User: The target is cold shock protein ScoF from Chlamydiota, or possibly one domain of it, and the binder is a 75-residue minibinder.

Target sequence: MFRQGIVKWYDPAKHFGFITEDGEGNEDLFFHKSNILTEDLALEKGQRVEFDVKKSEKGLEATDIKPLTE

Starting binder sequence: SNEERLMNKIYNIQRNMELIIMTIEDFAEENGLEGIYSLEELFELALQDEESGEVIRELIDMMIEQIEQVIEMLQ

The two are predicted to dock like this:
């Protein structure tokens, strides 16, 4: 269910970022900051994360994003 | 499927175009420039801004990468 990847970049002032998903193709997934599960919104470039993927009218988006701390 | 992966890349390209415009508009709002400058002028100013310019260039670089992948998939 949950997928894993690395924050490619994220700008909290602009309210969005992208995650590069692990695996073949290294697909980039859009995310909005509202889908980050931590309250401090402290995702940094290079941070490993886990997330779910939802299909929207604009394509695939990462949801339920949280850091992988180990 | 390959068709789903291709369409996802097309959606990502479209989304990045929309995000560039949104970034320019957000920059204008944050700096009180709405209604003062044309979108072209706002784009030029946003590119000079350290944060907004970086975001716009990242979005463009990603679009280029996605387009190259689409071309390869169509061969």
């Amino acid at each position: 269910m949950f997928r894993q990847g690395i924050v490619k970049w994220y700008d909290p002032a602009k309210h969005f970022g992208f995650i590069t998903e692990d695996g073949e193709g290294n697909e980039d997934l859009f995310f909005h900051k509202s889908n980050i599960l931590t309250e401090d919104l402290a995702l940094e470039k290079g941070q490993r994360v886990e997330f779910d993927v939802k299909k929207s009218e604009k394509g695939l988006e990462a949801t339920d994003i949280k850091p992988l701390t180990e | 499927s390959n068709e789903e992966r291709l369409m996802n890349k097309i959606y990502n390209i479209q989304r990045n175009m929309e995000l560039i415009i949104m970034t320019i508009e957000d920059f204008a709002e944050e700096n009180g420039l709405e209604g003062i400058y044309s979108l072209e002028e706002l784009f030029e100013l946003a590119l000079q801004d350290e944060e907004s310019g970086e975001v716009i260039r990242e979005l463009i670089d990603m679009m280029i990468e996605q387009i190259e992948q689409v071309i390869e998939m169509l061969q």

What does the site look like?

Reply: The target's strands present an aromatic patch of Trp9, Phe16, Phe18 and Phe30. Around it lie charged residues, including Lys8, Asp11, Lys14, Glu27 and Asp28, and a loop running through Lys58 and Gly59 toward Leu60 and Glu61. The binder meets this surface with helices 1 and 3. All structures and binding effects here are predicted rather than measured. Each variant is made from, and compared with, the best design so far, called the parent sequence.

User: Is the L59W variant an improvement over the starting binder?

Reply: No, it's a predicted step backward. Binder Leu59, on helix 3, rests against target Trp9, Phe16 and Phe18. With tryptophan, no reliable bound arrangement emerges, perhaps because the larger ring cannot fit among those aromatics.

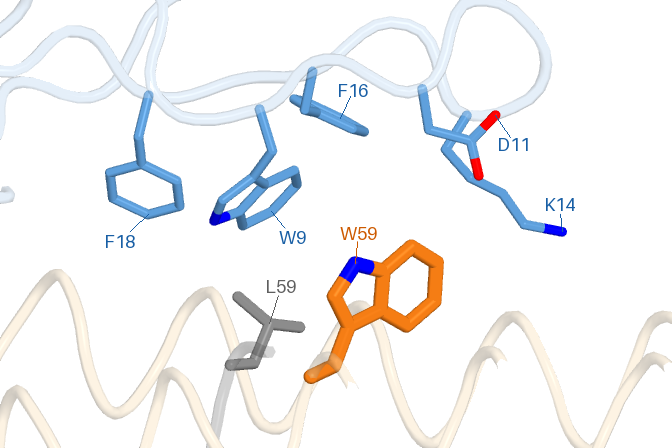
L59W near target Trp9, Phe16 and Phe18, with the old side chain gray, the new one orange and target residues blue. The close-ups each come from a single predicted structure, whose polar contacts are dashed; a bond that most other predictions lack is treated as absent in the text.

User: Does the binder bind the target better with M22Q?

Reply: No, predicted binding is about the same. Binder Met22, on helix 1, touches target Phe16, whereas the more polar glutamine finds no lasting partner. Binder Arg15 also loses its hydrogen bond to the backbone of target Leu60. These losses appear tolerable, but the parent sequence stays.

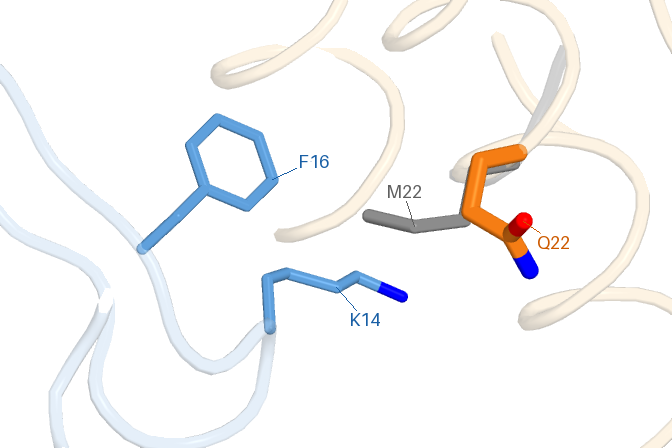
M22Q beside target Lys14 and Phe16.

User: What's the binding verdict on R15D?

Reply: Unfavorable: weaker predicted binding. Binder Arg15, on helix 1, lies against target Phe30 and Lys58, hydrogen-bonds to the backbone of Lys58 and Leu60, and forms a salt bridge with Glu61. The variant cannot be placed with confidence. Aspartate is probably too short for those contacts and may repel Glu61.

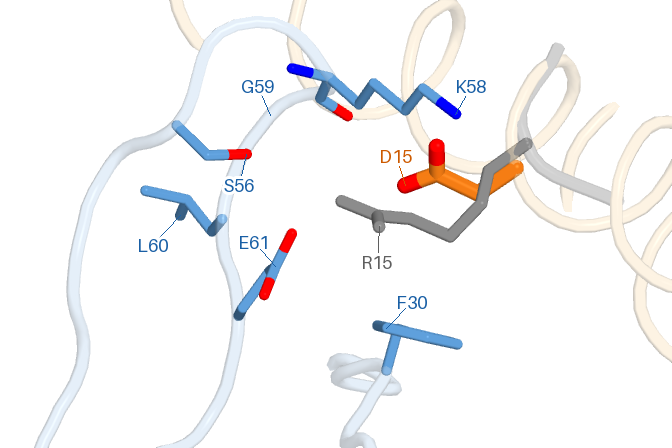
R15D laid onto the earlier design's pose, near target Phe30, Lys58, Leu60 and Glu61.

User: Could you estimate whether S52D strengthens, weakens or preserves binding?

Reply: Preserves it, by this prediction. Binder Ser52, on helix 3, hydrogen-bonds to target Lys14, and aspartate makes a salt bridge instead, while binder Arg15 loses its backbone bond to target Leu60. Trading one polar contact for another seems to gain little, and serine stays.

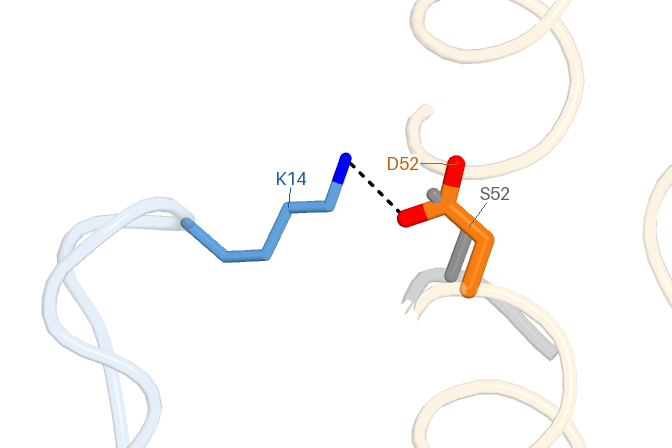
S52D beside target Lys14.

User: Does L19R render the binder less effective at binding?

Reply: Yes, it's predicted to be far less effective. Binder Leu19, on helix 1, nestles among target Phe16, Phe18 and Phe30. Arginine leaves no dependable binding mode, plausibly because burying a charge in this greasy patch is costly.

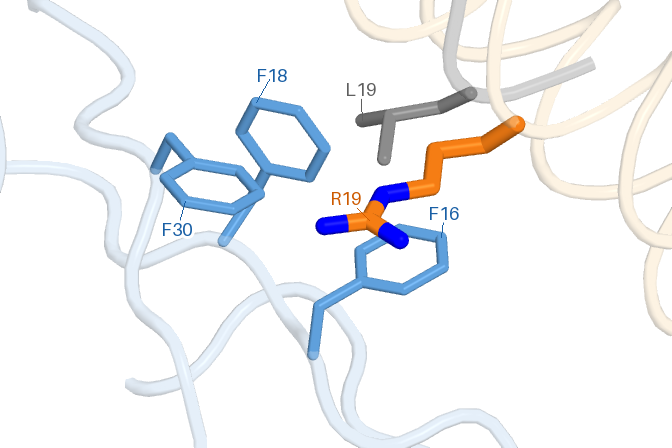
L19R with target Phe16, Phe18 and Phe30.

User: Is M62R an improvement over the parent sequence?

Reply: No, it's a large predicted step backward. Binder Met62, on helix 3, fits against target Lys8, Trp9, Phe18 and Asp28. With arginine, the binder's placement becomes uncertain. Although Asp28 offers an opposite charge, the rings and nearby Lys8 probably suit a flexible, nonpolar side chain better.

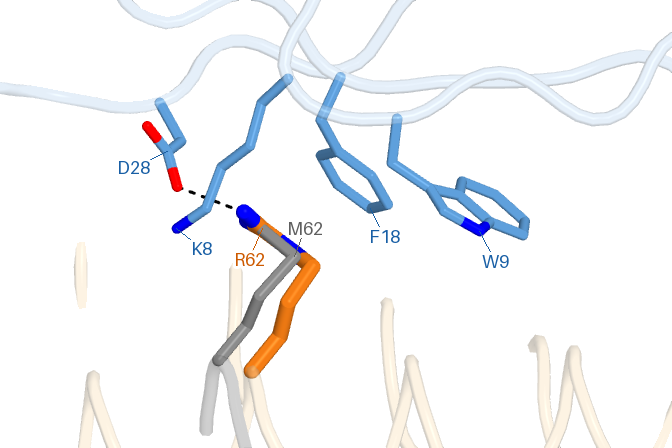
M62R with target Lys8, Trp9, Phe18 and Asp28.

User: Does the binder bind better with Y11Q+E58Q?

Reply: Yes, predicted binding is better, and this becomes the parent sequence. On helix 1, binder Tyr11 touches target Lys58 and Gly59, while Gln11 keeps only Gly59. On helix 3, binder Gln58 lies against target Trp9 as Glu58 does. Less bulk by the loop or less negative charge by the ring may help, but neither mutation is tested alone.

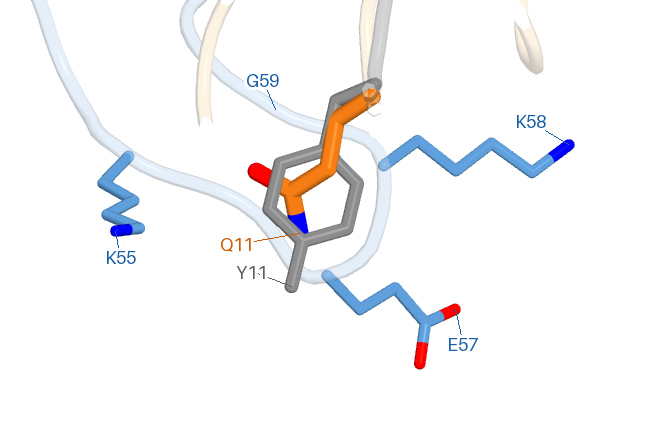
Y11Q near target Lys55, Glu57, Lys58 and Gly59.

User: What's the verdict on V55A+E65M?

Reply: Unfavorable: much weaker predicted binding. Both sit on helix 3. Binder Val55 touches target Asp11, whereas alanine touches Trp9. Binder Glu65 forms a salt bridge with target Lys8, despite sitting near the like-charged Asp28, and methionine only grazes them. Binder Leu59 and Met62 also lose target Trp9. New contacts from helix 1 apparently fail to compensate, though the blame cannot be assigned to either mutation.

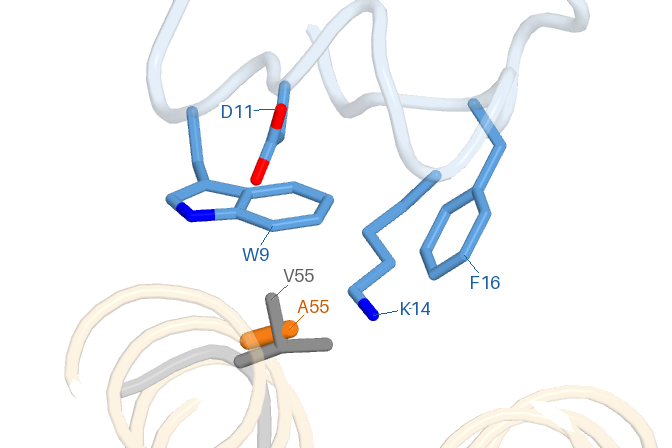
V55A with target Trp9, Asp11, Lys14 and Phe16.

User: What's your best estimate for R15E+E51L+E65D: does it strengthen, weaken or preserve binding?

Reply: Weakens it greatly, by this prediction. No trustworthy complex emerges. Glutamate at binder position 15 would face target Glu61 with a like charge and cannot donate arginine's hydrogen bonds. On helix 3, Leu51 removes an acid near target Asp11, while Asp65 shortens the reach toward target Lys8. The R15D result makes position 15 a suspect, but the others may contribute.

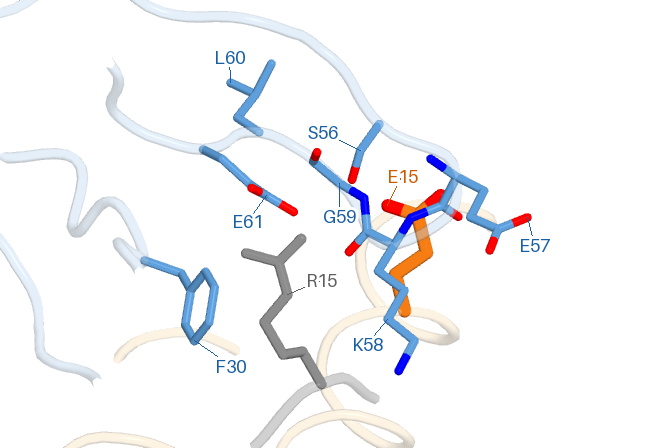
R15E laid onto the earlier design's pose, near target Phe30, Lys58 and Glu61.

User: Does T23V+Q58R+D61S make the binder less effective?

Reply: No, it's predicted to be more effective, and all three mutations carry forward. On helix 1, binder Thr23 only brushes target Lys14, whereas valine settles against Phe16. On helix 3, binder Arg58 keeps the contact with target Trp9, and position 61 has no steady partner before or after. Added hydrophobic contact or a cation beside an aromatic ring could explain the gain, but their shares are unknown.

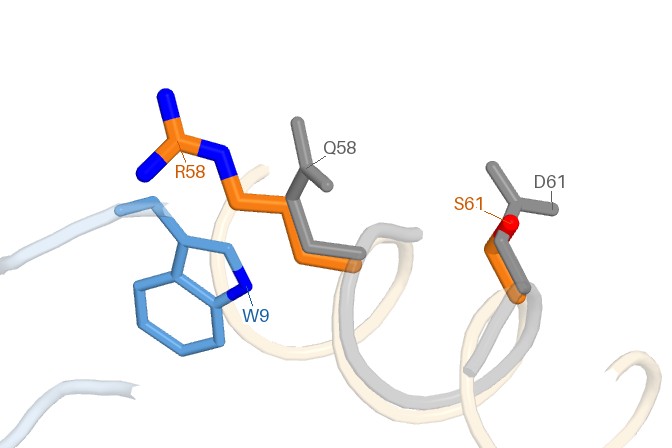
Q58R+D61S with target Trp9.

User: Is R15H+Q69V an improvement over this parent sequence?

Reply: No, it's a predicted step backward. Binder His15 still touches target Phe30 and Lys58, but lacks arginine's salt bridge to Glu61 and its backbone bonds to Lys58, Gly59 and Leu60. Binder Gln11 also loses target Gly59. Position 69, on helix 3, stays out of steady contact, so the lost polar network is the likelier cause.

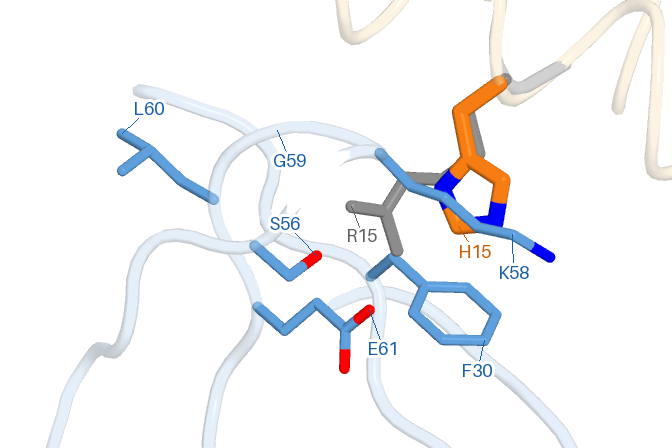
R15H with target Phe30, Lys58, Gly59, Leu60 and Glu61.

User: Does the binder bind better with E51Q+Q69A?

Reply: No, about the same in the prediction, so neither is kept. On helix 3, binder Gln51 removes a like charge near target Asp11 but only skims Asp11 and Ala13. Position 69 remains without a partner, and binder Val55 gains contact with target Phe16. The repulsion from Glu51 may cost little.

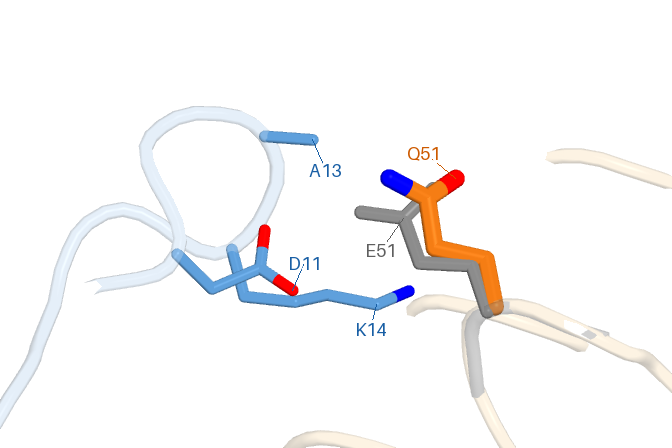
E51Q near target Asp11, Ala13 and Lys14.

User: What's the binding verdict on Q66W?

Reply: Favorable: stronger predicted binding, making this the parent sequence. Binder Gln66, on helix 3, has no lasting target contact. Tryptophan lies against target Phe18 and Asp28 and hydrogen-bonds to Asp28. Its broad ring and NH donor seem suited to this border between aromatic and acidic surface. Binder Asn12 also regains a bond to the backbone of target Asp28, although binder Leu59 loses Phe18 and Met62 loses Asp28.

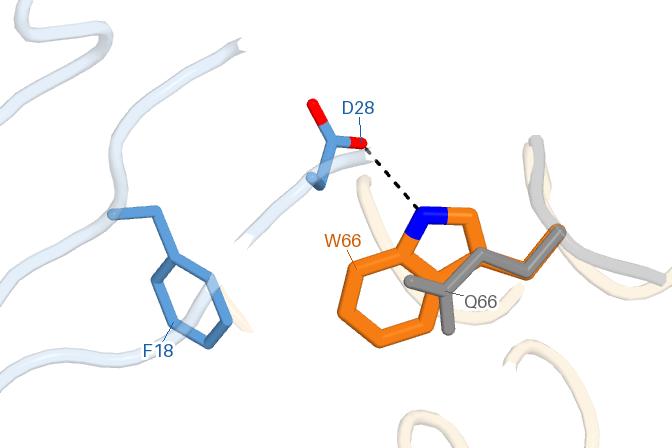
Q66W beside target Phe18 and Asp28.

User: Would you expect S52D+E54A to strengthen, weaken or preserve binding?

Reply: Weaken it greatly, by this prediction. Both are on helix 3. This time binder Asp52 makes no salt bridge to replace serine's bond with target Lys14, and position 54 has no steady contact either way. Binder Asn12 and Asn16 gain contacts, but Asn8, Glu18 and Met22 lose target Leu60, Lys58 and Phe16, respectively. Since S52D alone is neutral in the starting binder, the cause may be E54A, the combination or the changed background.

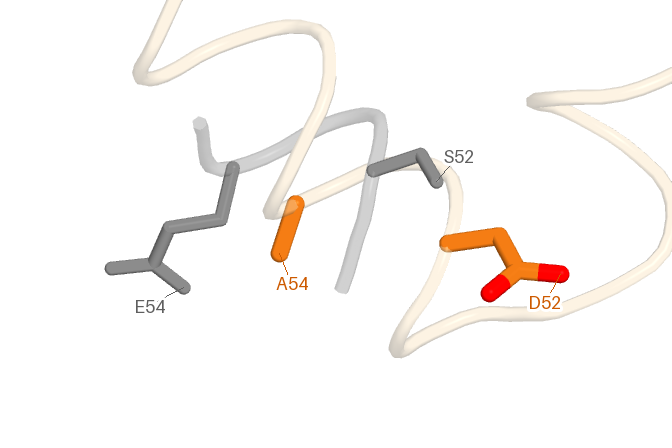
S52D+E54A, with the old binder laid onto the new pose.

User: Does M17Q+E25K render the binder less effective?

Reply: Yes, far less effective, as modelled. Neither helix 1 position holds a target contact before or after, yet the binder shifts. Its Asn8 and Gln11 leave target Leu60 and Gly59, and its Arg15 loses the backbone bond to Lys58, while new contacts form at target Phe18 and Asp28. Direct contacts don't explain the shift; an effect on the binder's own structure is possible.

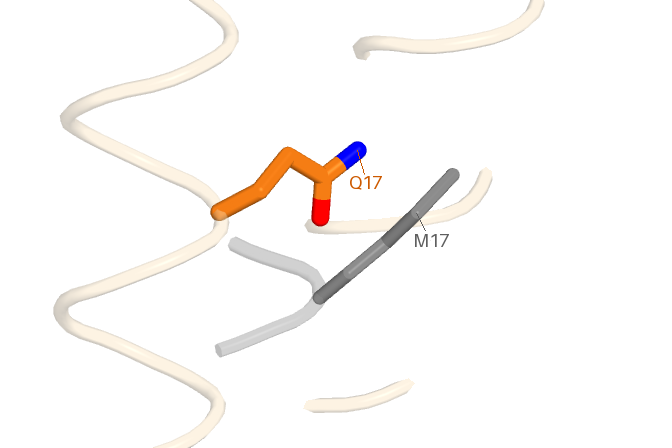
M17Q, with the old binder laid onto the new pose.

User: Is V55T an improvement over the parent sequence?

Reply: No, it's predicted to be on par, so valine stays. Binder Val55, on helix 3, now only brushes target Asp11, Lys14 and Phe16. The similarly sized threonine touches Trp9 and hydrogen-bonds to Asp11. Binder Met62 regains target Asp28, while Arg15 loses its backbone bond to target Gly59. Gains and losses may cancel.

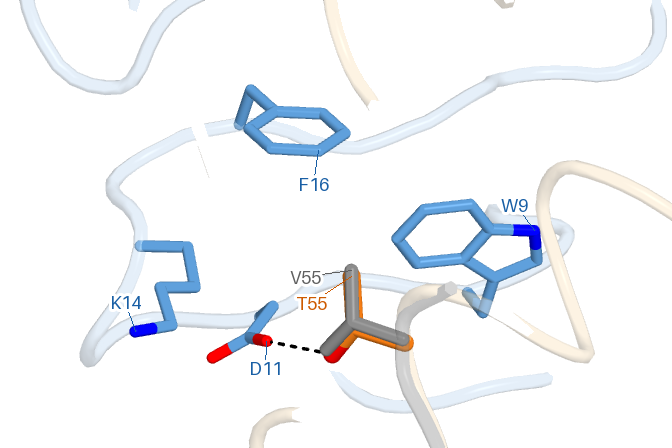
V55T with target Trp9, Asp11, Lys14 and Phe16.

User: Does the binder bind better with F43K?

Reply: No, predicted binding is far worse. Binder position 43, on helix 2, has no steady target contact with either side chain. The binder nevertheless moves: its Asn12 and Asn16 gain contacts, but Asn8, Lys9 and Gln11 lose target Leu60, Glu27 and Gly59, respectively. Phenylalanine may support the packing between the binder's helices, which a charged lysine could unsettle.

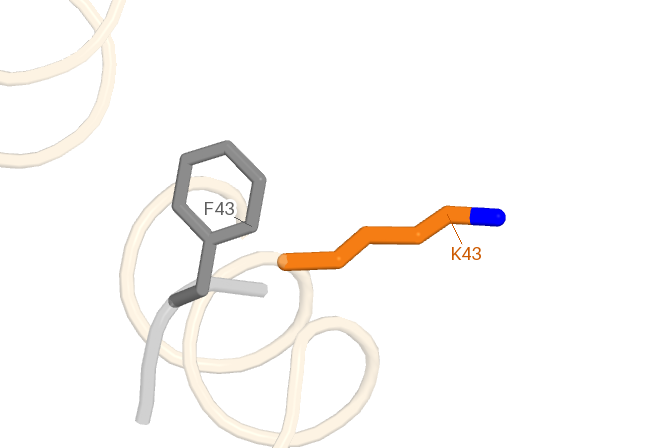
F43K, with the old binder laid onto the new pose.

User: Which design comes out best overall?

Reply: The one carrying Y11Q+T23V+E58R+D61S+Q66W relative to the start. It is predicted to bind far better than the starting binder, with a confidently modelled interface.

Final sequence: SNEERLMNKIQNIQRNMELIIMVIEDFAEENGLEGIYSLEELFELALQDEESGEVIRRLISMMIEWIEQVIEMLQ

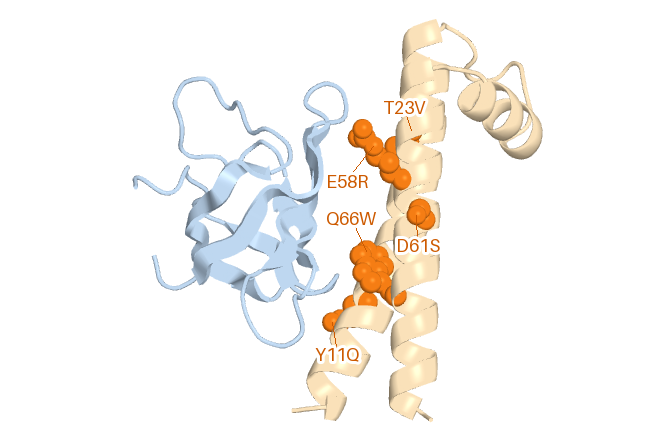
The whole final complex, with the target pale blue, the binder pale orange and side chains that differ from the start as orange spheres.

User: What does this target want from a binder?

Reply: The predictions favor hydrophobic cover for the aromatic patch: binder Leu19 on target Phe16 and Phe30, Leu59 on Trp9 and Phe16, and Met62 on Trp9 and Phe18. Binder Trp66 extends that cover while hydrogen-bonding to target Asp28, and is the only gain traced to a single mutation. Binder Gln11, Val23, Arg58 and Ser61 are favored as parts of combinations.

At the rim, the predictions favor arginine at binder position 15, reaching target Glu61 and the neighboring backbone. Binder Lys9, Glu18, Glu30 and Glu65 pair with target Glu27, Lys58, Lys14 and Lys8, respectively, though their separate worth is untested. Binder positions 22, 51 and 55 tolerate some uncharged polar replacements without gain.

The predictions argue against arginine at binder position 19 or 62, tryptophan at 59, and giving up Arg15. They also call for care away from the interface, as at binder Phe43, where a mutation can shift the binder without touching the target.